# Mutating a nanobody against a MIP18 family-like domain

The surface covered by the binder in this study was made of loops and neighbouring helices on a MIP18 family-like domain-containing protein. It mixed nonpolar side chains with polar and acidic ones.

Target sequence: MAKVTKEQVYDAIRTVIDPEVGFNLVDLGLIYDVDIDEENNVHVKMTLSTRGCPLHQMMQQWVKEAVEKIPGVKDVTVEIVWDPPWNISMASDVVKKALGAQ

The binder was a 120-residue nanobody, numbered sequentially along its chain, with three variable loops (CDR1, CDR2 and CDR3) on a conserved framework.

Starting sequence: QVQLVETGGGLVQAGGSLRLSCAASGNISSISVMGWFRQAPGKQRELVAAISRGGRTSYADSVKGRFTISRDNTKGSVYLQMNSLKPEDTAVYYCAAAVRRRIGYSSAYWGRGTQVTVSS

Co-folded model of the target and the binder:
Amino acid sequence: MAKVTKEQVYDAIRTVIDPEVGFNLVDLGLIYDVDIDEENNVHVKMTLSTRGCPLHQMMQQWVKEAVEKIPGVKDVTVEIVWDPPWNISMASDVVKKALGAQ
Amino acid sequence: QVQLVETGGGLVQAGGSLRLSCAASGNISSISVMGWFRQAPGKQRELVAAISRGGRTSYADSVKGRFTISRDNTKGSVYLQMNSLKPEDTAVYYCAAAVRRRIGYSSAYWGRGTQVTVSS
């Protein structure tokens, strides 16, 4: 079984759009870490732009589903972490311009 | 403000089907995501299914292939078709909606819940 790469995982997560702001989670800087073991189990550490709304945690499930579609992936675990707290400087230049220029 | 009212719960035998409906009222144009959560006695509330305004869906692993979520954006309604029901699906099912307030901030609204009981 071919080794799944971090690039494949990030590309899959780019299909997940934050419904609050309309940008993908990678461009928003919400993906803090991706770890893939030798058996193609994938662990994603991600955060949310705000706390308190349980429906934003649905992005956790959306990330899991997107990564599971990669051929060869076995188990996918998505962990919500809060440290460091997300801020706009973590987002890509396109996102910062769209959110900050205004 | 958004108010959510669930209907369609009840008692059903294992293998049966139910369709839950959730009607939203108030400022429904601001709803970005709607979904269903459930809580069985002694367990934490868990996500069952969600659907965004754009139609992207998400399902808990335990219900994939058996449950289907759908949405009518013009009415602000969300539906959960539950097929091949199992006793472990017994729970109070809650409709929830996320409302975008501004960049980086949204609010969640919850319905009162509807009981689903699946007997063997």

All structures and binding changes came from computational modelling, and none was measured. Each trial mutated the best design so far, called the reference, and was compared with it. The first reference was the starting design, which could not be placed reliably on the target.

## Trial 1: S52N and I103L

S52N lengthened a polar side chain in CDR2, and I103L moved a branch point in CDR3. Neither original residue had dependable contacts. In terms of predicted binding, the pair made the binder inferior to the reference and was dropped. The variant's placement was also uncertain, so contacts offered no explanation.

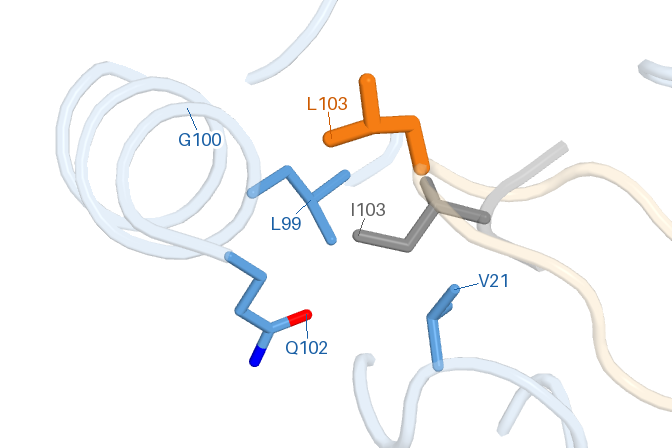
I103L near target V21, L99, G100 and Q102, with the old side chain gray, the new one orange and target residues blue. These views use one predicted model apiece and draw its polar contacts as dashes; the description keeps to bonds found in a majority of the models.

## Trial 2: S58L and I103L

I103L was now paired with S58L, which replaced a CDR2 serine of unknown contacts with a bulkier, nonpolar leucine. For this binder, modelled association was disfavored relative to the reference. No trustworthy arrangement emerged, and although I103L had appeared in both setbacks, it had not been tested alone.

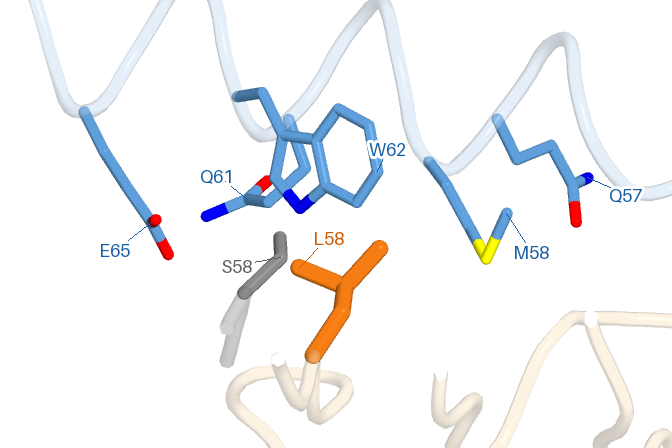
S58L near target Q57, M58, Q61, W62 and E65.

## Trial 3: S32G and S58L

S58L returned alongside S32G, which removed a CDR1 side chain. Neither serine had an established partner. Predicted binding moved downward, and the starting design was kept. Glycine can loosen a loop, but with the complex unresolved, that remained a guess.

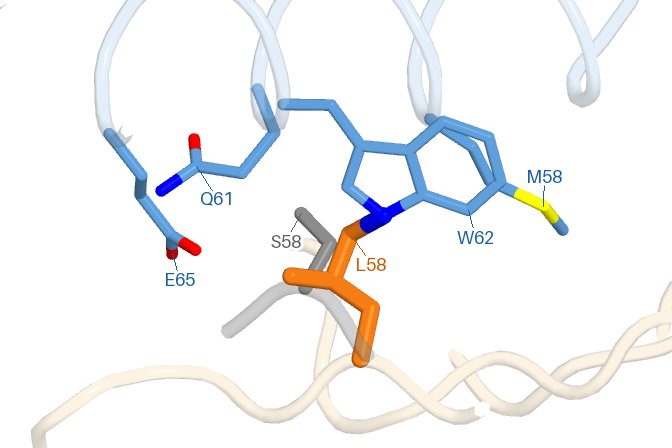
S58L beside target M58, Q61, W62 and E65.

## Trial 4: Y105G

Y105G stripped an aromatic ring from CDR3, where the tyrosine's contacts were unknown. With this mutation, binding was predicted to be poorer. The variant could not be positioned reliably either. The ring may have supported the loop's shape, though no contact demonstrated this.

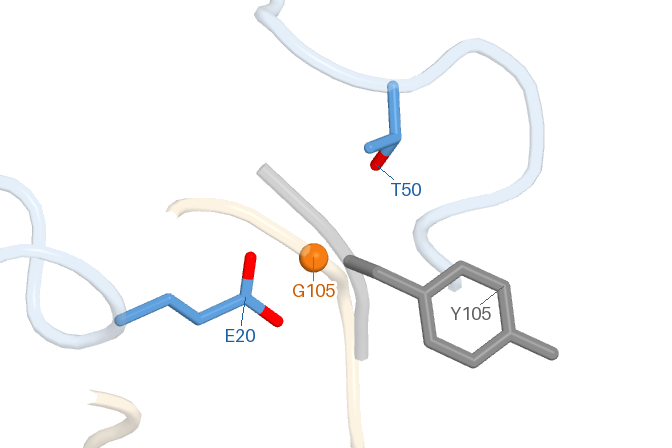
Y105G near target E20 and T50.

## Trial 5: T57I and Y59G

In CDR2, T57I exchanged a hydroxyl for hydrocarbon and Y59G removed a ring. Neither old residue had a known partner. Introduced together, they compromised the computed affinity and were discarded. The binding geometry stayed undefined, leaving the cause open.

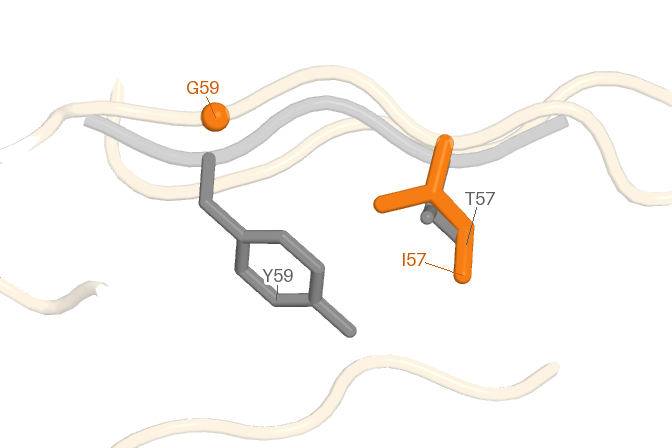
Y59G and T57I, with the old binder laid onto the new pose and no target residue close enough to be drawn.

## Trial 6: S58T and S106A

S58T added a methyl group in CDR2, while S106A removed a hydroxyl in CDR3. Both serines still lacked assigned contacts. Versus the reference, this variant was predicted to be the weaker binder. Its docking was too uncertain to show which mutation mattered.

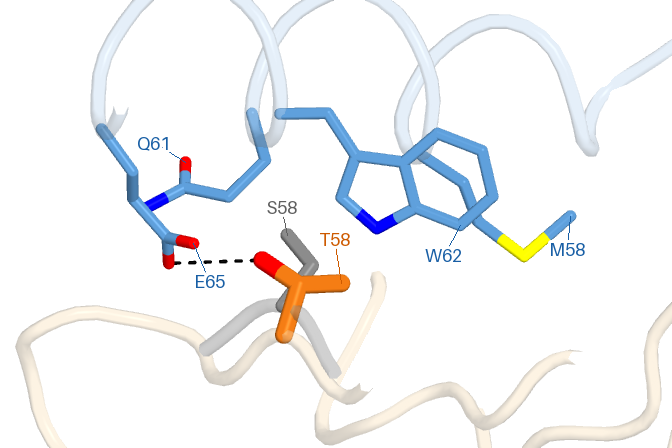
S58T near target M58, Q61, W62 and E65.

## Trial 7: S32D and S107R

S32D put a negative charge in CDR1 and S107R a positive one in CDR3, replacing serines whose surroundings were unsettled. The pair presumably made the binder inferior to the reference. Charges are costly to bury without a partner, but no credible complex was available to check that idea.

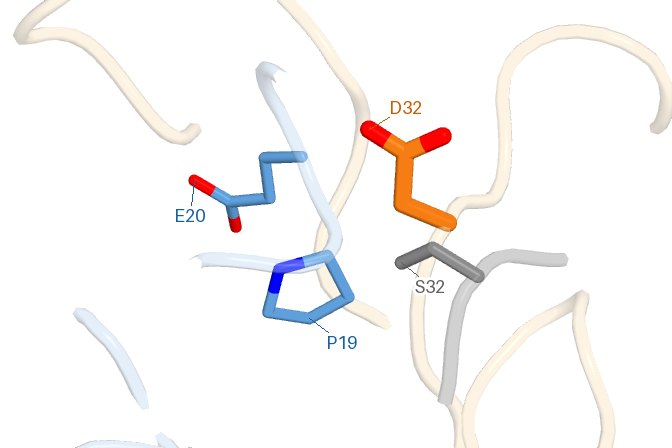
S32D near target P19 and E20.

## Trial 8: A50L

A50L enlarged a nonpolar CDR2 residue that had no established contacts. The variant's predicted association with the target was less favorable than the reference's. Leucine may have been too large for the position, although the placement was again too doubtful to tell.

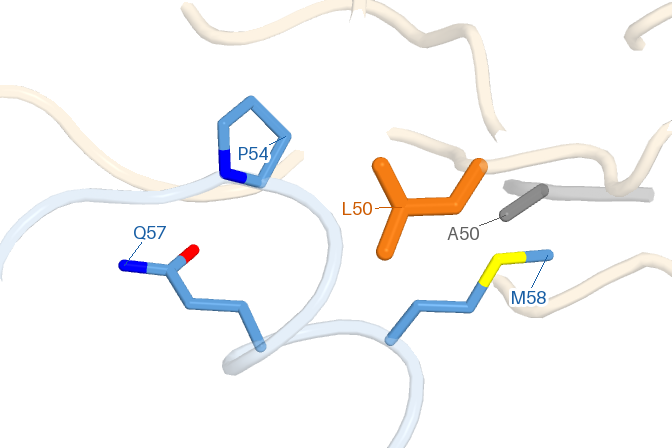
A50L near target P54, Q57 and M58.

## Trial 9: A108K

A108K replaced a CDR3 alanine, also without known partners, with a long, positively charged lysine. Computed binding went down, so the starting design remained the reference. No dependable contacts appeared that could explain the loss.

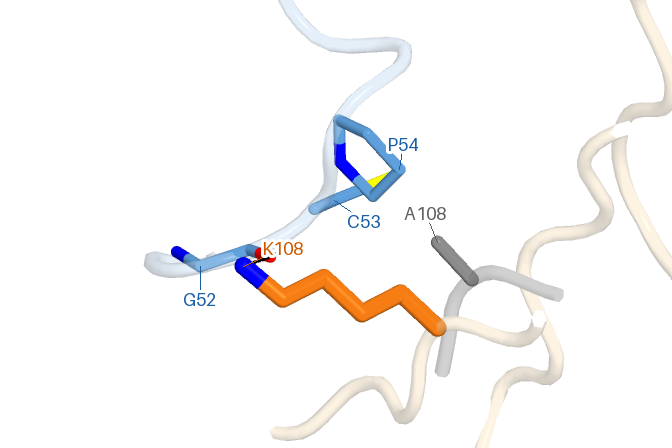
A108K near target G52, C53 and P54.

## Trial 10: S58A and A98S

S58A removed a hydroxyl from CDR2, and A98S added one to CDR3. Neither old residue could be assigned contacts. With both made, binding was predicted to be better, and this variant became the reference.

The binder now had a credible position on the target. Its A58 rested against the target's helical M58 and Q61, and its S98 formed a hydrogen bond with E20 in a target loop. Alanine plausibly fitted closely against the helix, while serine gave the carboxylate a partner. Because the mutations arrived together, neither could be credited alone.

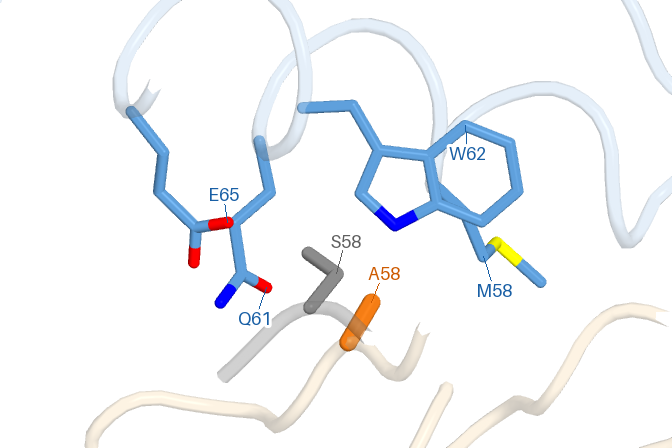
S58A near target M58, Q61, W62 and E65.

## Trial 11: S52R

S52R placed a long, charged arginine where the CDR2 serine had leaned against target W62. The modelled affinity was severely compromised, and serine was retained. The binder no longer had a well-defined position, suggesting that there was too little room for arginine beside the tryptophan.

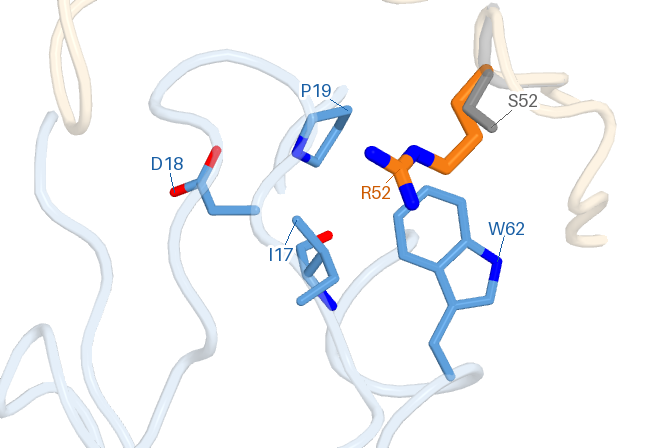
S52R near target I17, D18, P19 and W62, with the variant laid onto the earlier design's pose.

## Trial 12: R56Y

R56Y substituted tyrosine for a CDR2 arginine that also lay against target W62. Versus the reference, the variant was predicted to be the weaker binder and was set aside. Its placement became uncertain. A flexible, positive side chain may have suited the tryptophan and the nearby acidic E65 better than a rigid, neutral ring.

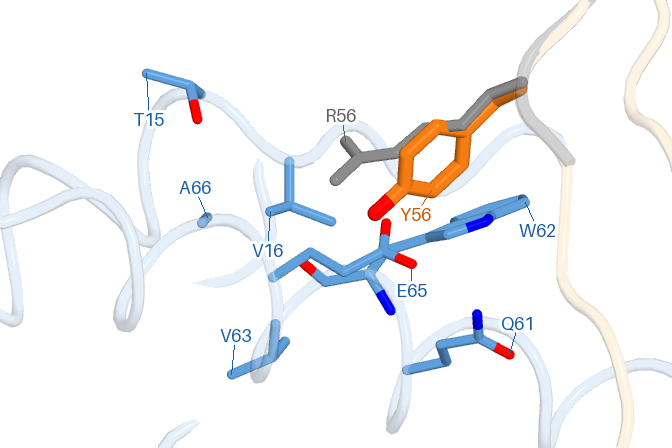
R56Y near target Q61, W62 and E65, with the variant laid onto the earlier design's pose.

## Trial 13: Y59Q and S98D

Y59Q changed a CDR2 tyrosine that only grazed target Q61, and S98D changed the CDR3 serine hydrogen-bonded to target E20. In predicted binding, the pair left the binder inferior to the reference and was not kept.

Binder Q59 still only brushed Q61. Binder D98 met target C53 and L55 and hydrogen-bonded to the L55 backbone, but it also brought a negative charge close to E20. Repulsion in place of the serine's hydrogen bond was the likeliest cause, though Y59Q could have contributed.

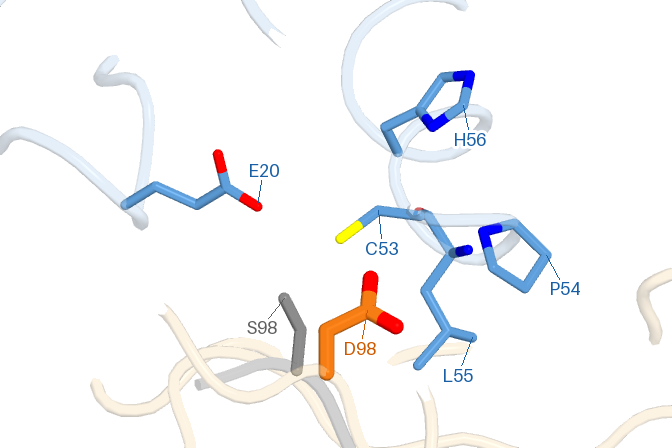
S98D among target E20, C53, P54, L55 and H56.

## Trial 14: S32T

S32T added a methyl group to the CDR1 serine that sat against target E20. Modelled association was on par with the reference, which stayed unchanged. Threonine kept that contact and gained a hydrogen bond to E20. The bond brought no evident benefit, perhaps because it only replaced one with water.

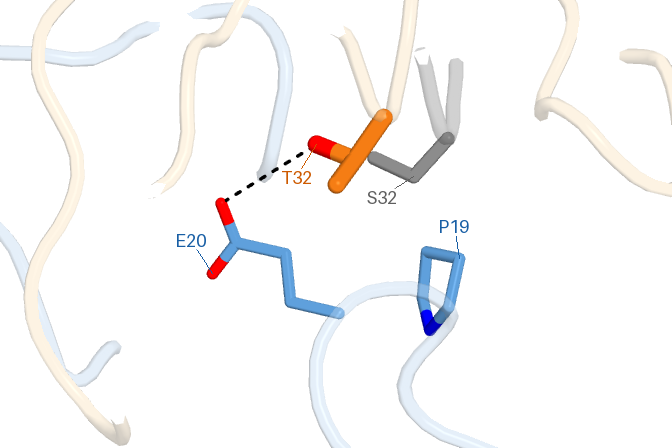
S32T beside target P19 and E20.

## Trial 15: S32D and I103T

S32D made the serine touching target E20 acidic, and I103T made the CDR3 isoleucine touching target L99 smaller and more polar. Predicted binding fell sharply, and both were discarded. The complex could no longer be modelled reliably. Repulsion from E20 and loss of nonpolar contact with L99 were both plausible, and the trial could not separate them.

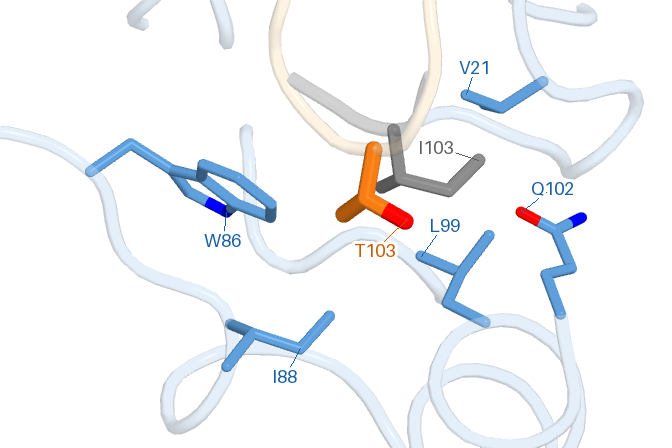
I103T near target V21, W86, I88, L99 and Q102.

## Trial 16: S52A and R100Y

S52A trimmed the CDR2 serine resting on target W62. R100Y replaced a CDR3 arginine that lay along target E20 and hydrogen-bonded to its backbone. Together they were expected to give better binding, and both entered the reference.

Binder A52 touched target P19 as well as W62. Binder Y100 lost the backbone bond but covered both E20 and V21. Each mutation extended nonpolar contact with the same target loop, which may explain the gain, though their shares were unknown. A preference for a small residue at 52 also fitted the earlier arginine and asparagine results.

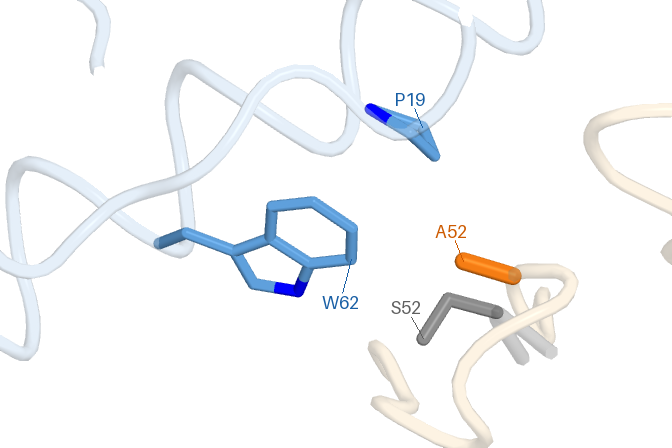
S52A near target P19 and W62.

## Trial 17: V33I

V33I added a carbon to the CDR1 valine nestled among target P19, L55 and M58. This mutation improved the computed affinity and was carried forward. Isoleucine kept those contacts and reached E20, while the binder's framework L47 gained contact with target Q57. The larger side chain probably filled the space between loop and helix more fully.

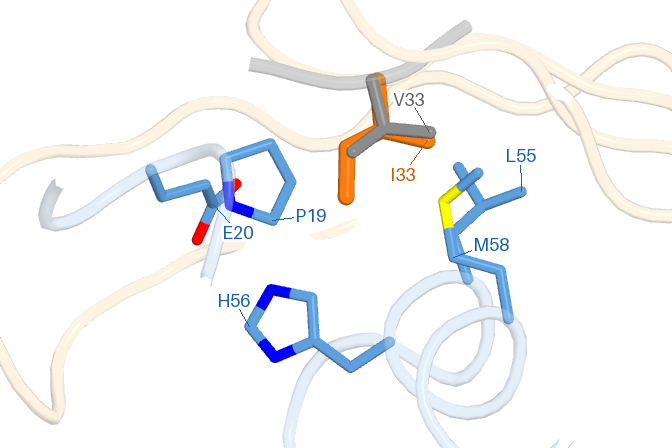
V33I among target P19, E20, L55, H56 and M58.

## What the target wants from a binder

The best design carried V33I, S52A, S58A, A98S and R100Y. It was predicted to bind far better than the starting design, with moderate confidence in its interface.

Final sequence: QVQLVETGGGLVQAGGSLRLSCAASGNISSISIMGWFRQAPGKQRELVAAIARGGRTAYADSVKGRFTISRDNTKGSVYLQMNSLKPEDTAVYYCAASVYRRIGYSSAYWGRGTQVTVSS

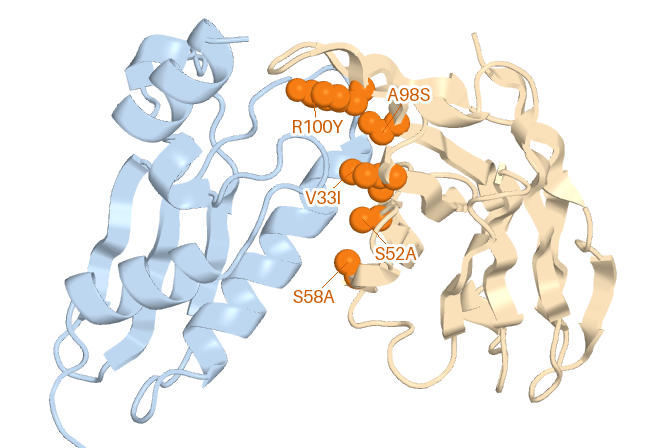
The final complex, with the target pale blue, the binder pale orange and side chains that differ from the start as orange spheres.

The predictions favored nonpolar cover for the target's loops and helices. Binder I33, the only retained mutation tested alone, spanned target P19, L55 and M58. The ring of binder Y100 covered target E20 and V21, and binder I103 met target V21, W86 and L99. Framework F37 and W110 lay against target P54.

Small side chains were favored where the binder came close: A50 against target M58, A52 against P19, A58 against M58 and Q61, and A108 against C53. Every variant that enlarged the original residue at these positions fared worse, although several carried a second mutation.

The modelled polar contacts centred on target E20, which accepted hydrogen bonds from binder S32, S98 and S106. Binder R56 lay against target W62 and formed a salt bridge with E65, while the backbone of binder T57 hydrogen-bonded to W62.

Overall, the predictions favored neutral hydroxyls around target E20, arginine at binder position 56, and sizeable nonpolar or aromatic residues at 33, 100 and 103. They argued against bulk at binder positions 50, 52, 58 and 108 and, on the evidence of paired mutations, against acidic residues at 32 or 98 and a polar one at 103.